Mutating a minibinder against a ribonuclease

Target ribonuclease: MAALDHLNALTDFDHTAFDPPHQVIGLDEVGRGPLAGPLVACCVQLPYPAAVELPFLRDSKKLQADEREFLVQRIEQCAVQIGYGVVEAHEFGKELNLHQLTFLAMQRAVEQVDVPVHRFGLLVDGKFPLPQWTGLQKAVVKGDDTSLSVAAASVLAKVYRDRRMKELHERYPMYDFARHVGYGTDLHRQAILEHGPCPEHRSNFLVKILTGSQ

Starting minibinder: MAYTPSQRRFLRRYLRRYRRELARLVRALARTSDPDDPVYRRLARNLRLVRRIYRRLRDDVRAGDGDDFDDD

Predicted starting complex, target first:
């Protein structure tokens, strides 16, 4: 009963997000914290009402990896538009800080979809709106628990990044990227100290590890 | 596109869950007969949503059991 009310709330949030009414694009990112691999954002436009096609989104955080892959397939079958924005590991440690890199990934995702600002409103996971978006938008704290379209974007971004980390595991198996997906586990940190970093490590995140945590 | 055995098991798990929710909502509505009651209106909305979800999952499972589920 509470979970079904949650699914209704997710749908209602998107439907009533903007006045005057706008079509909604949900936007989320994954991979801010890992020591390696890309930072990935996804934006998605769902049909209204999408809850009938995607009841699994209310449970998305509880799904196993193969079940999330299937949920992605279902989103891809019903979504009107999907855009991905990627910030690669080599883009870290330059002029932009982590917040700016996050916005860059999000901007790259939005640039892959046709979203005229007069017809579309943007729902952005987190505390801050997307700086380059000139139309209506809302920053939605815990947006993946609040908005159906942000929840879908969250799953899409997660699975996209996980696939990338599996590919990195094949190239650099010594770090076990398929298991920790680049996050700074004890085993990952130890592998960096033992083998040195690889090109997919974010150089600015490794300073403390490589200087010995003095 | 055809579903894998794992995907069909996932769909059937959800189909069974939503069938149980459907039955529960029908029973709850039977206990709340006043259409002007906010509880009744919430349950009725939930029932309509669950019925649509159940039908979609059922159609998915029926399609997955064969190439063309509609063999009538």

All structures and binding effects described here are computed predictions, not experimental measurements.

What happens when the starting binder takes Phe10 to Trp in its first helix and Arg56 to Gln in its second?

Result: Predicted affinity decreases sharply, and the mutant has no reliable bound structure. Phe10 had rested among the target's Phe56, Leu63, Glu67 and Phe70, while Arg56 formed a salt bridge with target Glu53. Both sites change at once, so neither can be singled out. The starting design remains the current lead.

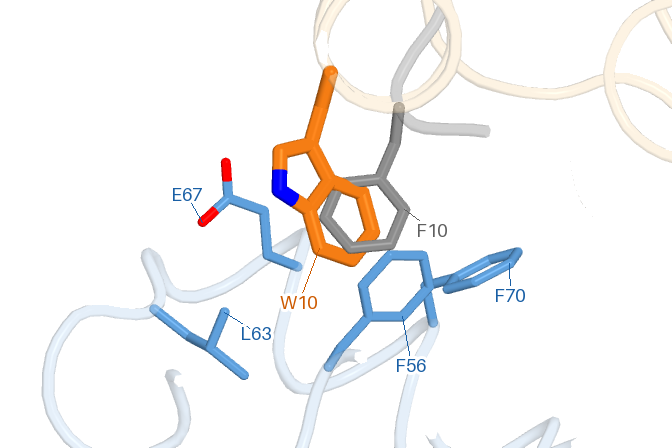
Phe10 to Trp beside target Phe56, Leu63, Glu67 and Phe70, with the old side chain in gray, the new one in orange and target residues in blue. Each close-up shows one of several predicted models, with close polar atoms joined by dashes; the discussion ignores those that don't recur across predictions.

How does the binder respond to Arg17 to Lys in the first helix, with Ile53 to Leu and Leu57 to Lys in the second?

Result: This mutant is predicted to bind much more weakly and cannot be placed with confidence. In the current lead, Arg17 pairs with target Asp59, Ile53 lies against target Pro55, and Leu57 meets target Phe56. Putting a charge at that last, hydrophobic contact could be costly, but the mutations are not tested separately.

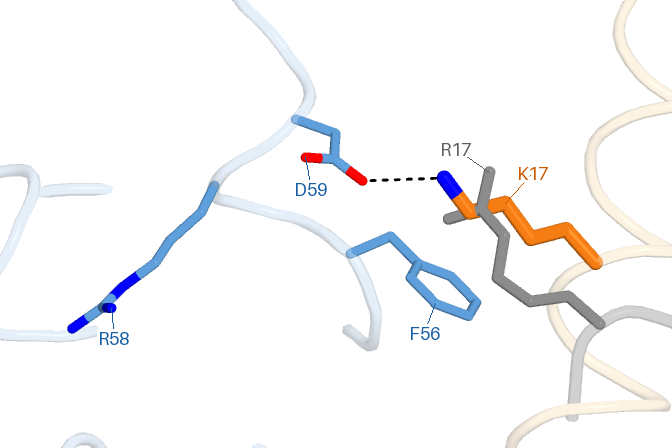
Arg17 to Lys near target Phe56, Arg58 and Asp59.

What does Ala63 to Ile do in the binder's second helix?

Result: It is predicted to weaken binding greatly, leaving the docking uncertain. Ala63 makes no consistent contact with the target, so the contacts do not explain the loss.

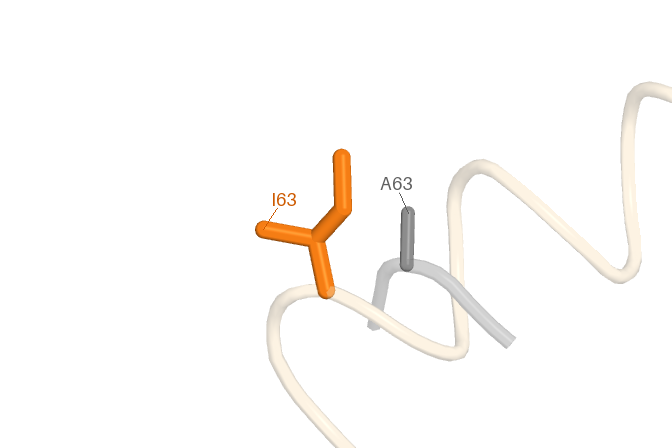
Ala63 to Ile, overlaid on the earlier design's pose, with no target residue close enough to draw.

What follows from combining the binder mutations Tyr14 to Phe, Arg45 to Thr and Asn46 to Ile?

Result: Predicted affinity decreases steeply, with no dependable model of the complex. Tyr14, in the first helix, had hydrogen-bonded to target Asp59. In the second helix, Arg45 had a salt bridge with target Asp12, and Asn46 hydrogen-bonded to target Asp5 and Asn8. The replacements lack the hydroxyl, charge and amide suited to these bonds, a plausible collective cause.

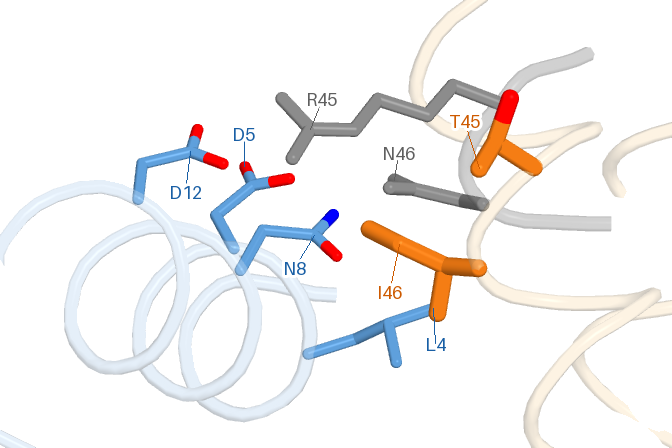
Asn46 to Ile and Arg45 to Thr, overlaid on the earlier design's pose, near target Leu4, Asp5, Asn8 and Asp12.

How does Leu49 to Asn, in the binder's second helix, affect the complex?

Result: Predicted affinity is essentially unchanged, and the mutation is not kept. Leu49 only grazes the target's Leu4, Leu7, Asn8, Ala51 and Val52, and the smaller, polar Asn just brushes Asn8. With the leucine so loosely engaged in this design, there is probably little to lose.

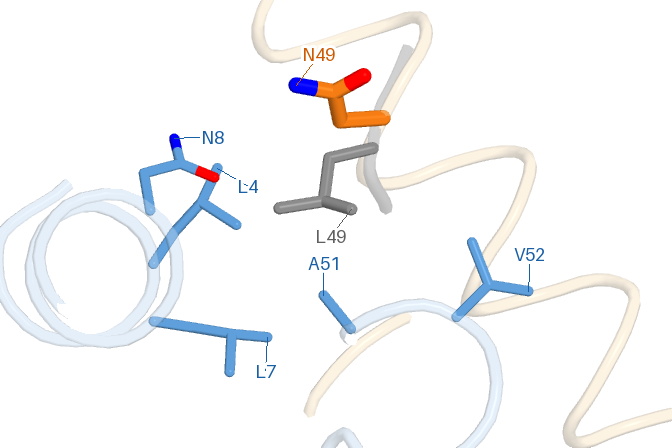
Leu49 to Asn beside target Leu4, Leu7, Asn8, Ala51 and Val52.

What is the effect of the binder's Arg56 to Gln on its own?

Result: The mutation is predicted to diminish binding and is set aside. Neutral Gln leans on target Val52 but gives up the salt bridge to Glu53 in the same target loop. That bridge appears to be worth more than relief from the like charge of target Arg74 nearby.

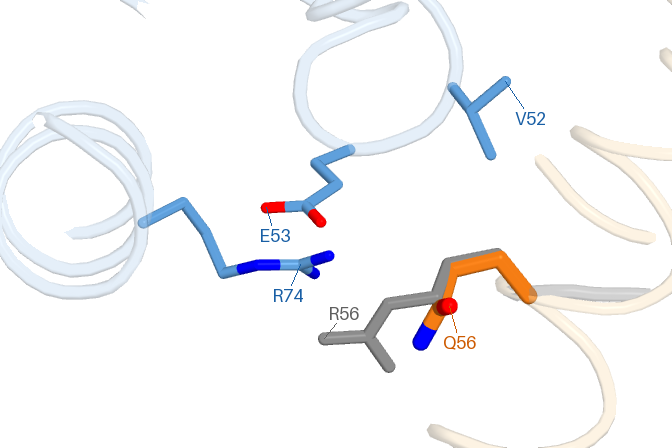
Arg56 to Gln near target Val52, Glu53 and Arg74.

What happens with Tyr18 to Phe and Arg24 to Ala in the binder's first helix, plus Arg52 to Leu in its second?

Result: Together they are predicted to strengthen binding, and this mutant becomes the current lead. Phe18 retains the tyrosine's contacts with target Pro55 and Arg58, Leu52 takes over the arginine's contact with target Val52, and Ala24 no longer reaches target Met1. Shedding polar groups at largely nonpolar contacts may help, though no single mutation can claim the gain.

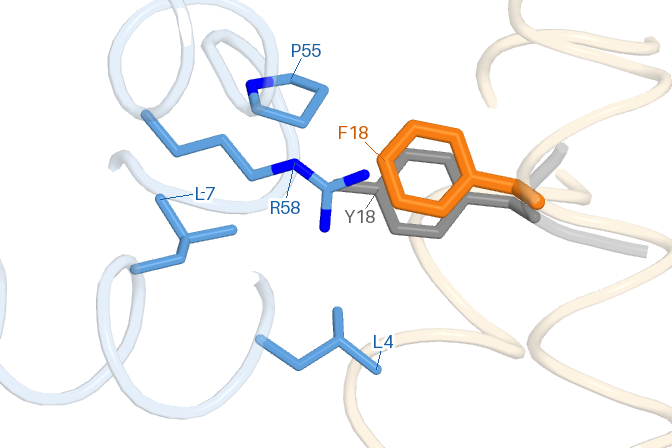
Tyr18 to Phe beside target Leu4, Leu7, Pro55 and Arg58.

How does the current lead fare with Tyr14 to Glu in its first helix?

Result: Predicted affinity increases, and Glu14 is carried forward. It still lies against target Phe56 but loses the tyrosine's hydrogen bond to target Asp59, so the contacts offer no clear explanation. One possibility is that an acidic residue suits an arginine-rich helix approaching target Arg58.

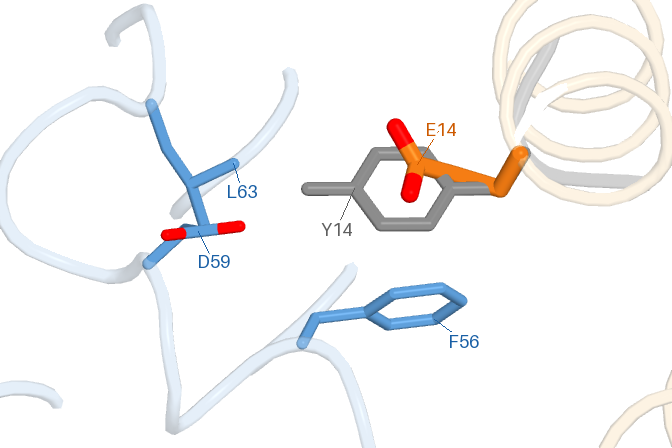
Tyr14 to Glu near target Phe56, Asp59 and Leu63.

What comes of pairing Phe10 to Trp with Leu52 to Gly in the binder?

Result: The mutant is predicted to bind more tightly and takes over as the current lead. Trp10 spreads a larger ring over the same target residues, Phe56, Leu63, Glu67 and Phe70, while Gly52 hardly reaches target Val52. Elsewhere in the binder, Gln7 shifts from target Phe70 to Asp66, Phe18 trades target Pro55 for Phe56, and Arg17 loses its bridge to target Asp59.

Either mutation could drive the gain. Trp10 also appeared in the very first mutant, a reminder that a mutation's fate can depend on its partners and the surrounding sequence.

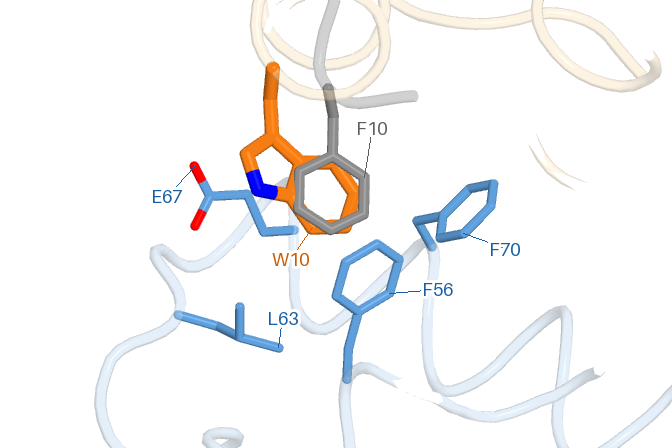
Phe10 to Trp among target Phe56, Leu63, Glu67 and Phe70.

What do Gln7 to Tyr in the binder's first helix and Val50 to Ala in its second do together?

Result: They are predicted to diminish binding severely, so both are dropped. Tyr7 meets target Phe70 but forfeits the glutamine's hydrogen bond to the backbone of target Asp66, and binder Tyr3 loses its own contact with Phe70. Ala50 scarcely reaches target Leu4, which the valine covered. Loosening both helices at once may explain the size of the effect.

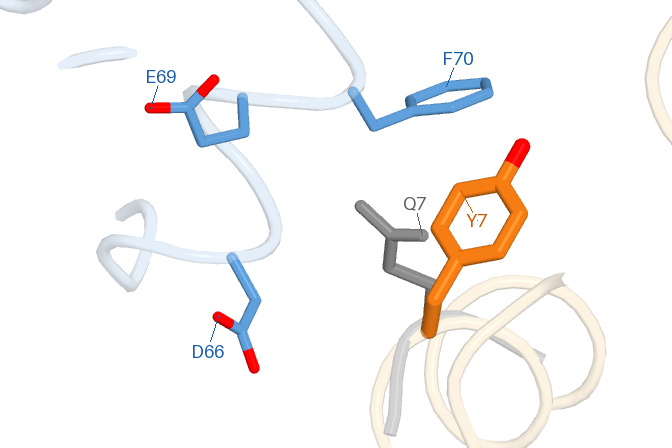
Gln7 to Tyr near target Asp66, Glu69 and Phe70.

How does the binder's Leu49 to Gln turn out?

Result: Predicted affinity decreases, and the leucine stays. In the current lead, Leu49 now nestles against the target's Leu4, Leu7, Ala51 and Val52. Gln exchanges this hydrophobic cluster for a hydrogen bond to target Asn8, apparently a poor trade. The earlier Asn probably cost so little because the leucine was not yet well seated.

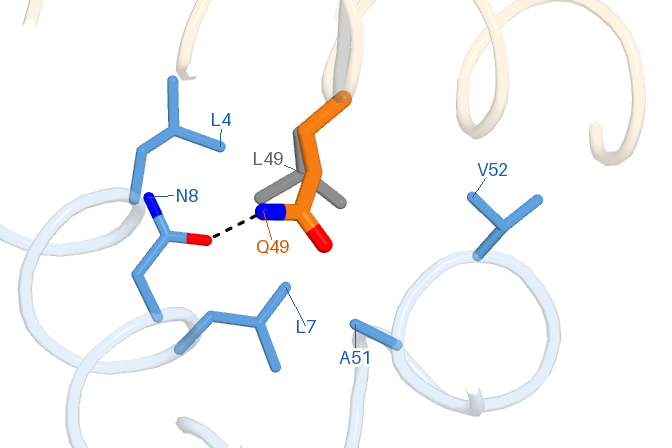
Leu49 to Gln beside target Leu4, Leu7, Asn8, Ala51 and Val52.

What is the outcome of Arg45 to Tyr in the binder's second helix?

Result: This mutant is predicted to bind more weakly and is not adopted. Arg45 lies along target Asn8 and forms a salt bridge with target Asp12, whereas uncharged Tyr only skims Asn8. Binder Asn46 also loses its hydrogen bond to target Asp5, and Leu49 its contact with target Leu7, suggesting that the arginine steadies its neighbors.

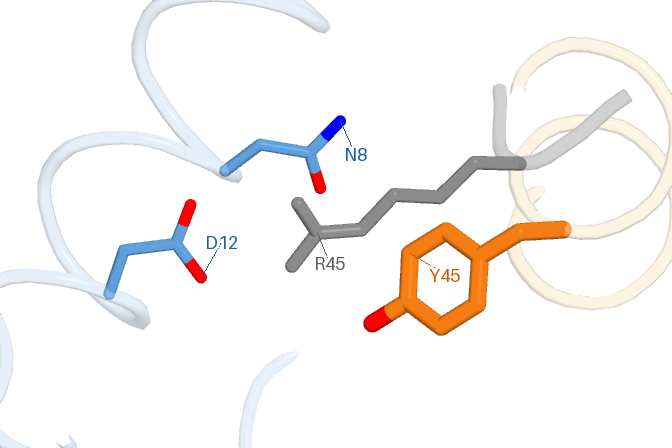
Arg45 to Tyr near target Asn8 and Asp12.

What about Leu49 to Lys in the binder?

Result: It is predicted to weaken binding substantially, and the current lead stands. Like Gln, Lys hydrogen-bonds to target Asn8 and abandons the hydrophobic cluster. The binder's Arg42 also loses its salt bridge with target Asp5, and bridges gained by its Glu14 and Arg17 evidently do not compensate. A charge seems even less welcome beside this patch than a neutral amide.

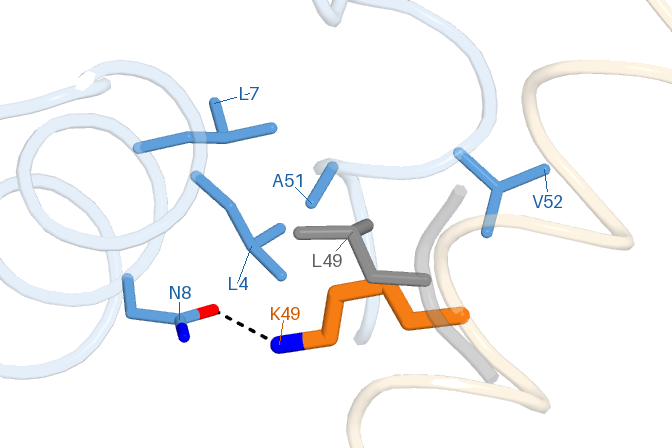
Leu49 to Lys beside target Leu4, Leu7, Asn8, Ala51 and Val52.

What does the binder's Arg56 to Lys do?

Result: Predicted affinity holds steady, so Arg56 stays. Lys preserves the salt bridge with target Glu53 and no longer sits close to target Arg74. Set beside the Gln mutant, this suggests that the positive charge matters more than which side chain supplies it.

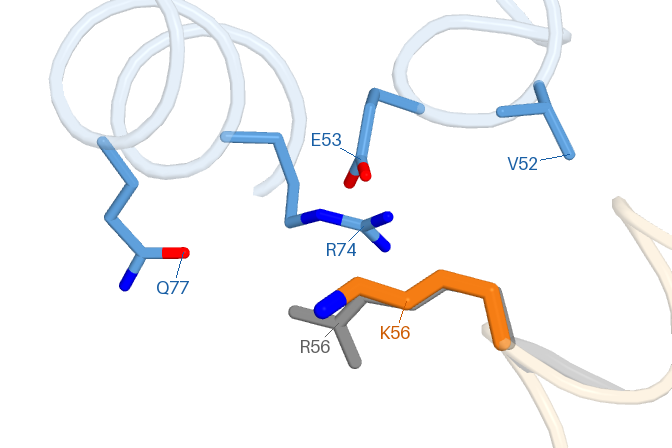
Arg56 to Lys near target Val52, Glu53, Arg74 and Gln77.

How does Arg17 to Phe in the binder's first helix change things?

Result: The mutation is predicted to boost binding, giving a new current lead. Arg17 no longer had a stable partner, whereas Phe settles against target Ala3. Binder Phe18 moves from target Phe56 to Leu4, Leu11 gains contact with target Phe56, and Glu14 forms a salt bridge with target Arg58. The ring probably adds hydrophobic contact, while removing the arginine may free Glu14 to pair across the interface.

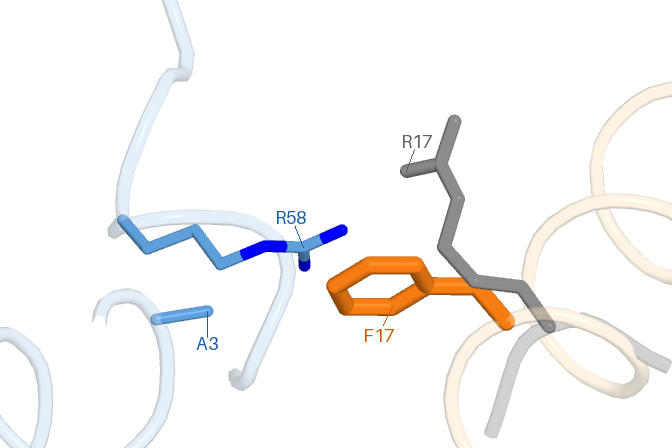
Arg17 to Phe near target Ala3 and Arg58.

What is the effect of Pro5 to Glu with Val26 to Leu, both in the binder's first helix?

Result: There is no appreciable change in predicted affinity, and neither mutation is kept. Neither position holds a lasting contact with the target before or after, which fits the outcome.

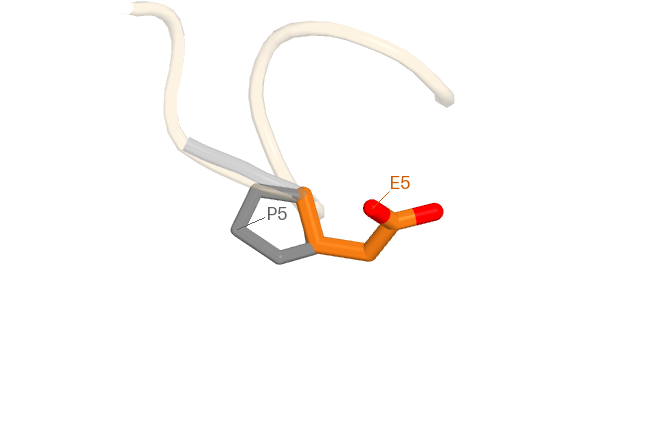
Pro5 to Glu, with no target residue close enough to draw.

What happens with Arg13 to Tyr in the binder's first helix?

Result: The mutant is predicted to bind about as tightly as the current lead, which stays in place. The salt bridge with target Glu67 disappears, and Tyr finds no regular partner. This bridge seems to contribute little, perhaps because water competes for the charges.

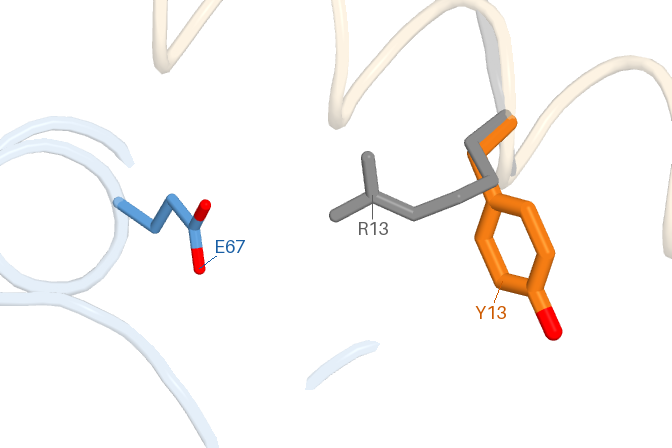
Arg13 to Tyr near target Glu67.

The best design overall carries Phe10 to Trp, Tyr14 to Glu, Arg17 to Phe, Tyr18 to Phe, Arg24 to Ala and, by way of Leu, Arg52 to Gly. It is predicted to bind far more tightly than the starting design, with a confidently modelled interface.

Final minibinder: MAYTPSQRRWLRRELRFFRRELAALVRALARTSDPDDPVYRRLARNLRLVRGIYRRLRDDVRAGDGDDFDDD

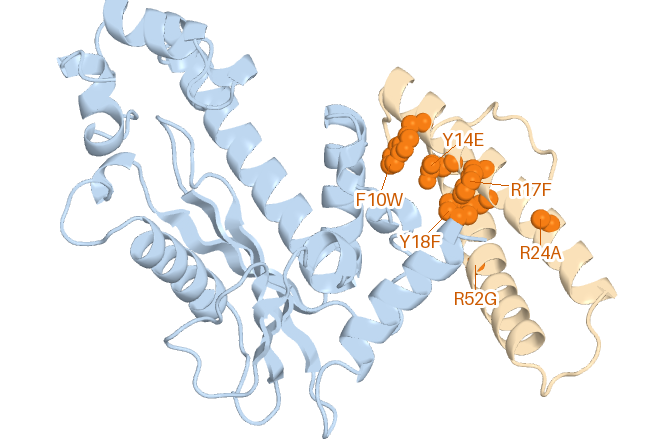
The whole final complex, with the target in pale blue, the binder in pale orange and side chains that differ from the start as orange spheres.

For this target, the predictions favor nonpolar side chains over two patches. Around target Phe56, Leu63 and Phe70, the binder places an aromatic ring at position 10, supported by Tyr3, Leu11 and Leu57. Around target Ala3, Leu4, Leu7, Val52 and Pro55, it places Phe17, Phe18, Leu49, Val50 and Ile53. Single mutations give the clearest support for Phe17 and Leu49.

Beside these patches, the predictions favor matched charges on the binder: Arg45 for target Asp12, Arg or Lys at 56 for target Glu53, and Glu14 for target Arg58. The binder's Gln7 and Asn46 add hydrogen bonds, to target Asp66 and to target Asp5 and Asn8 respectively, though neither is mutated alone. Its Arg13 appears dispensable.

The predictions argue against a polar or charged residue at binder position 49 once the leucine is seated, against removing the positive charge at 45 or 56, and against combining Tyr7 with Ala50. They also disfavor Ile at 63, even though that position has no consistent contact with the target.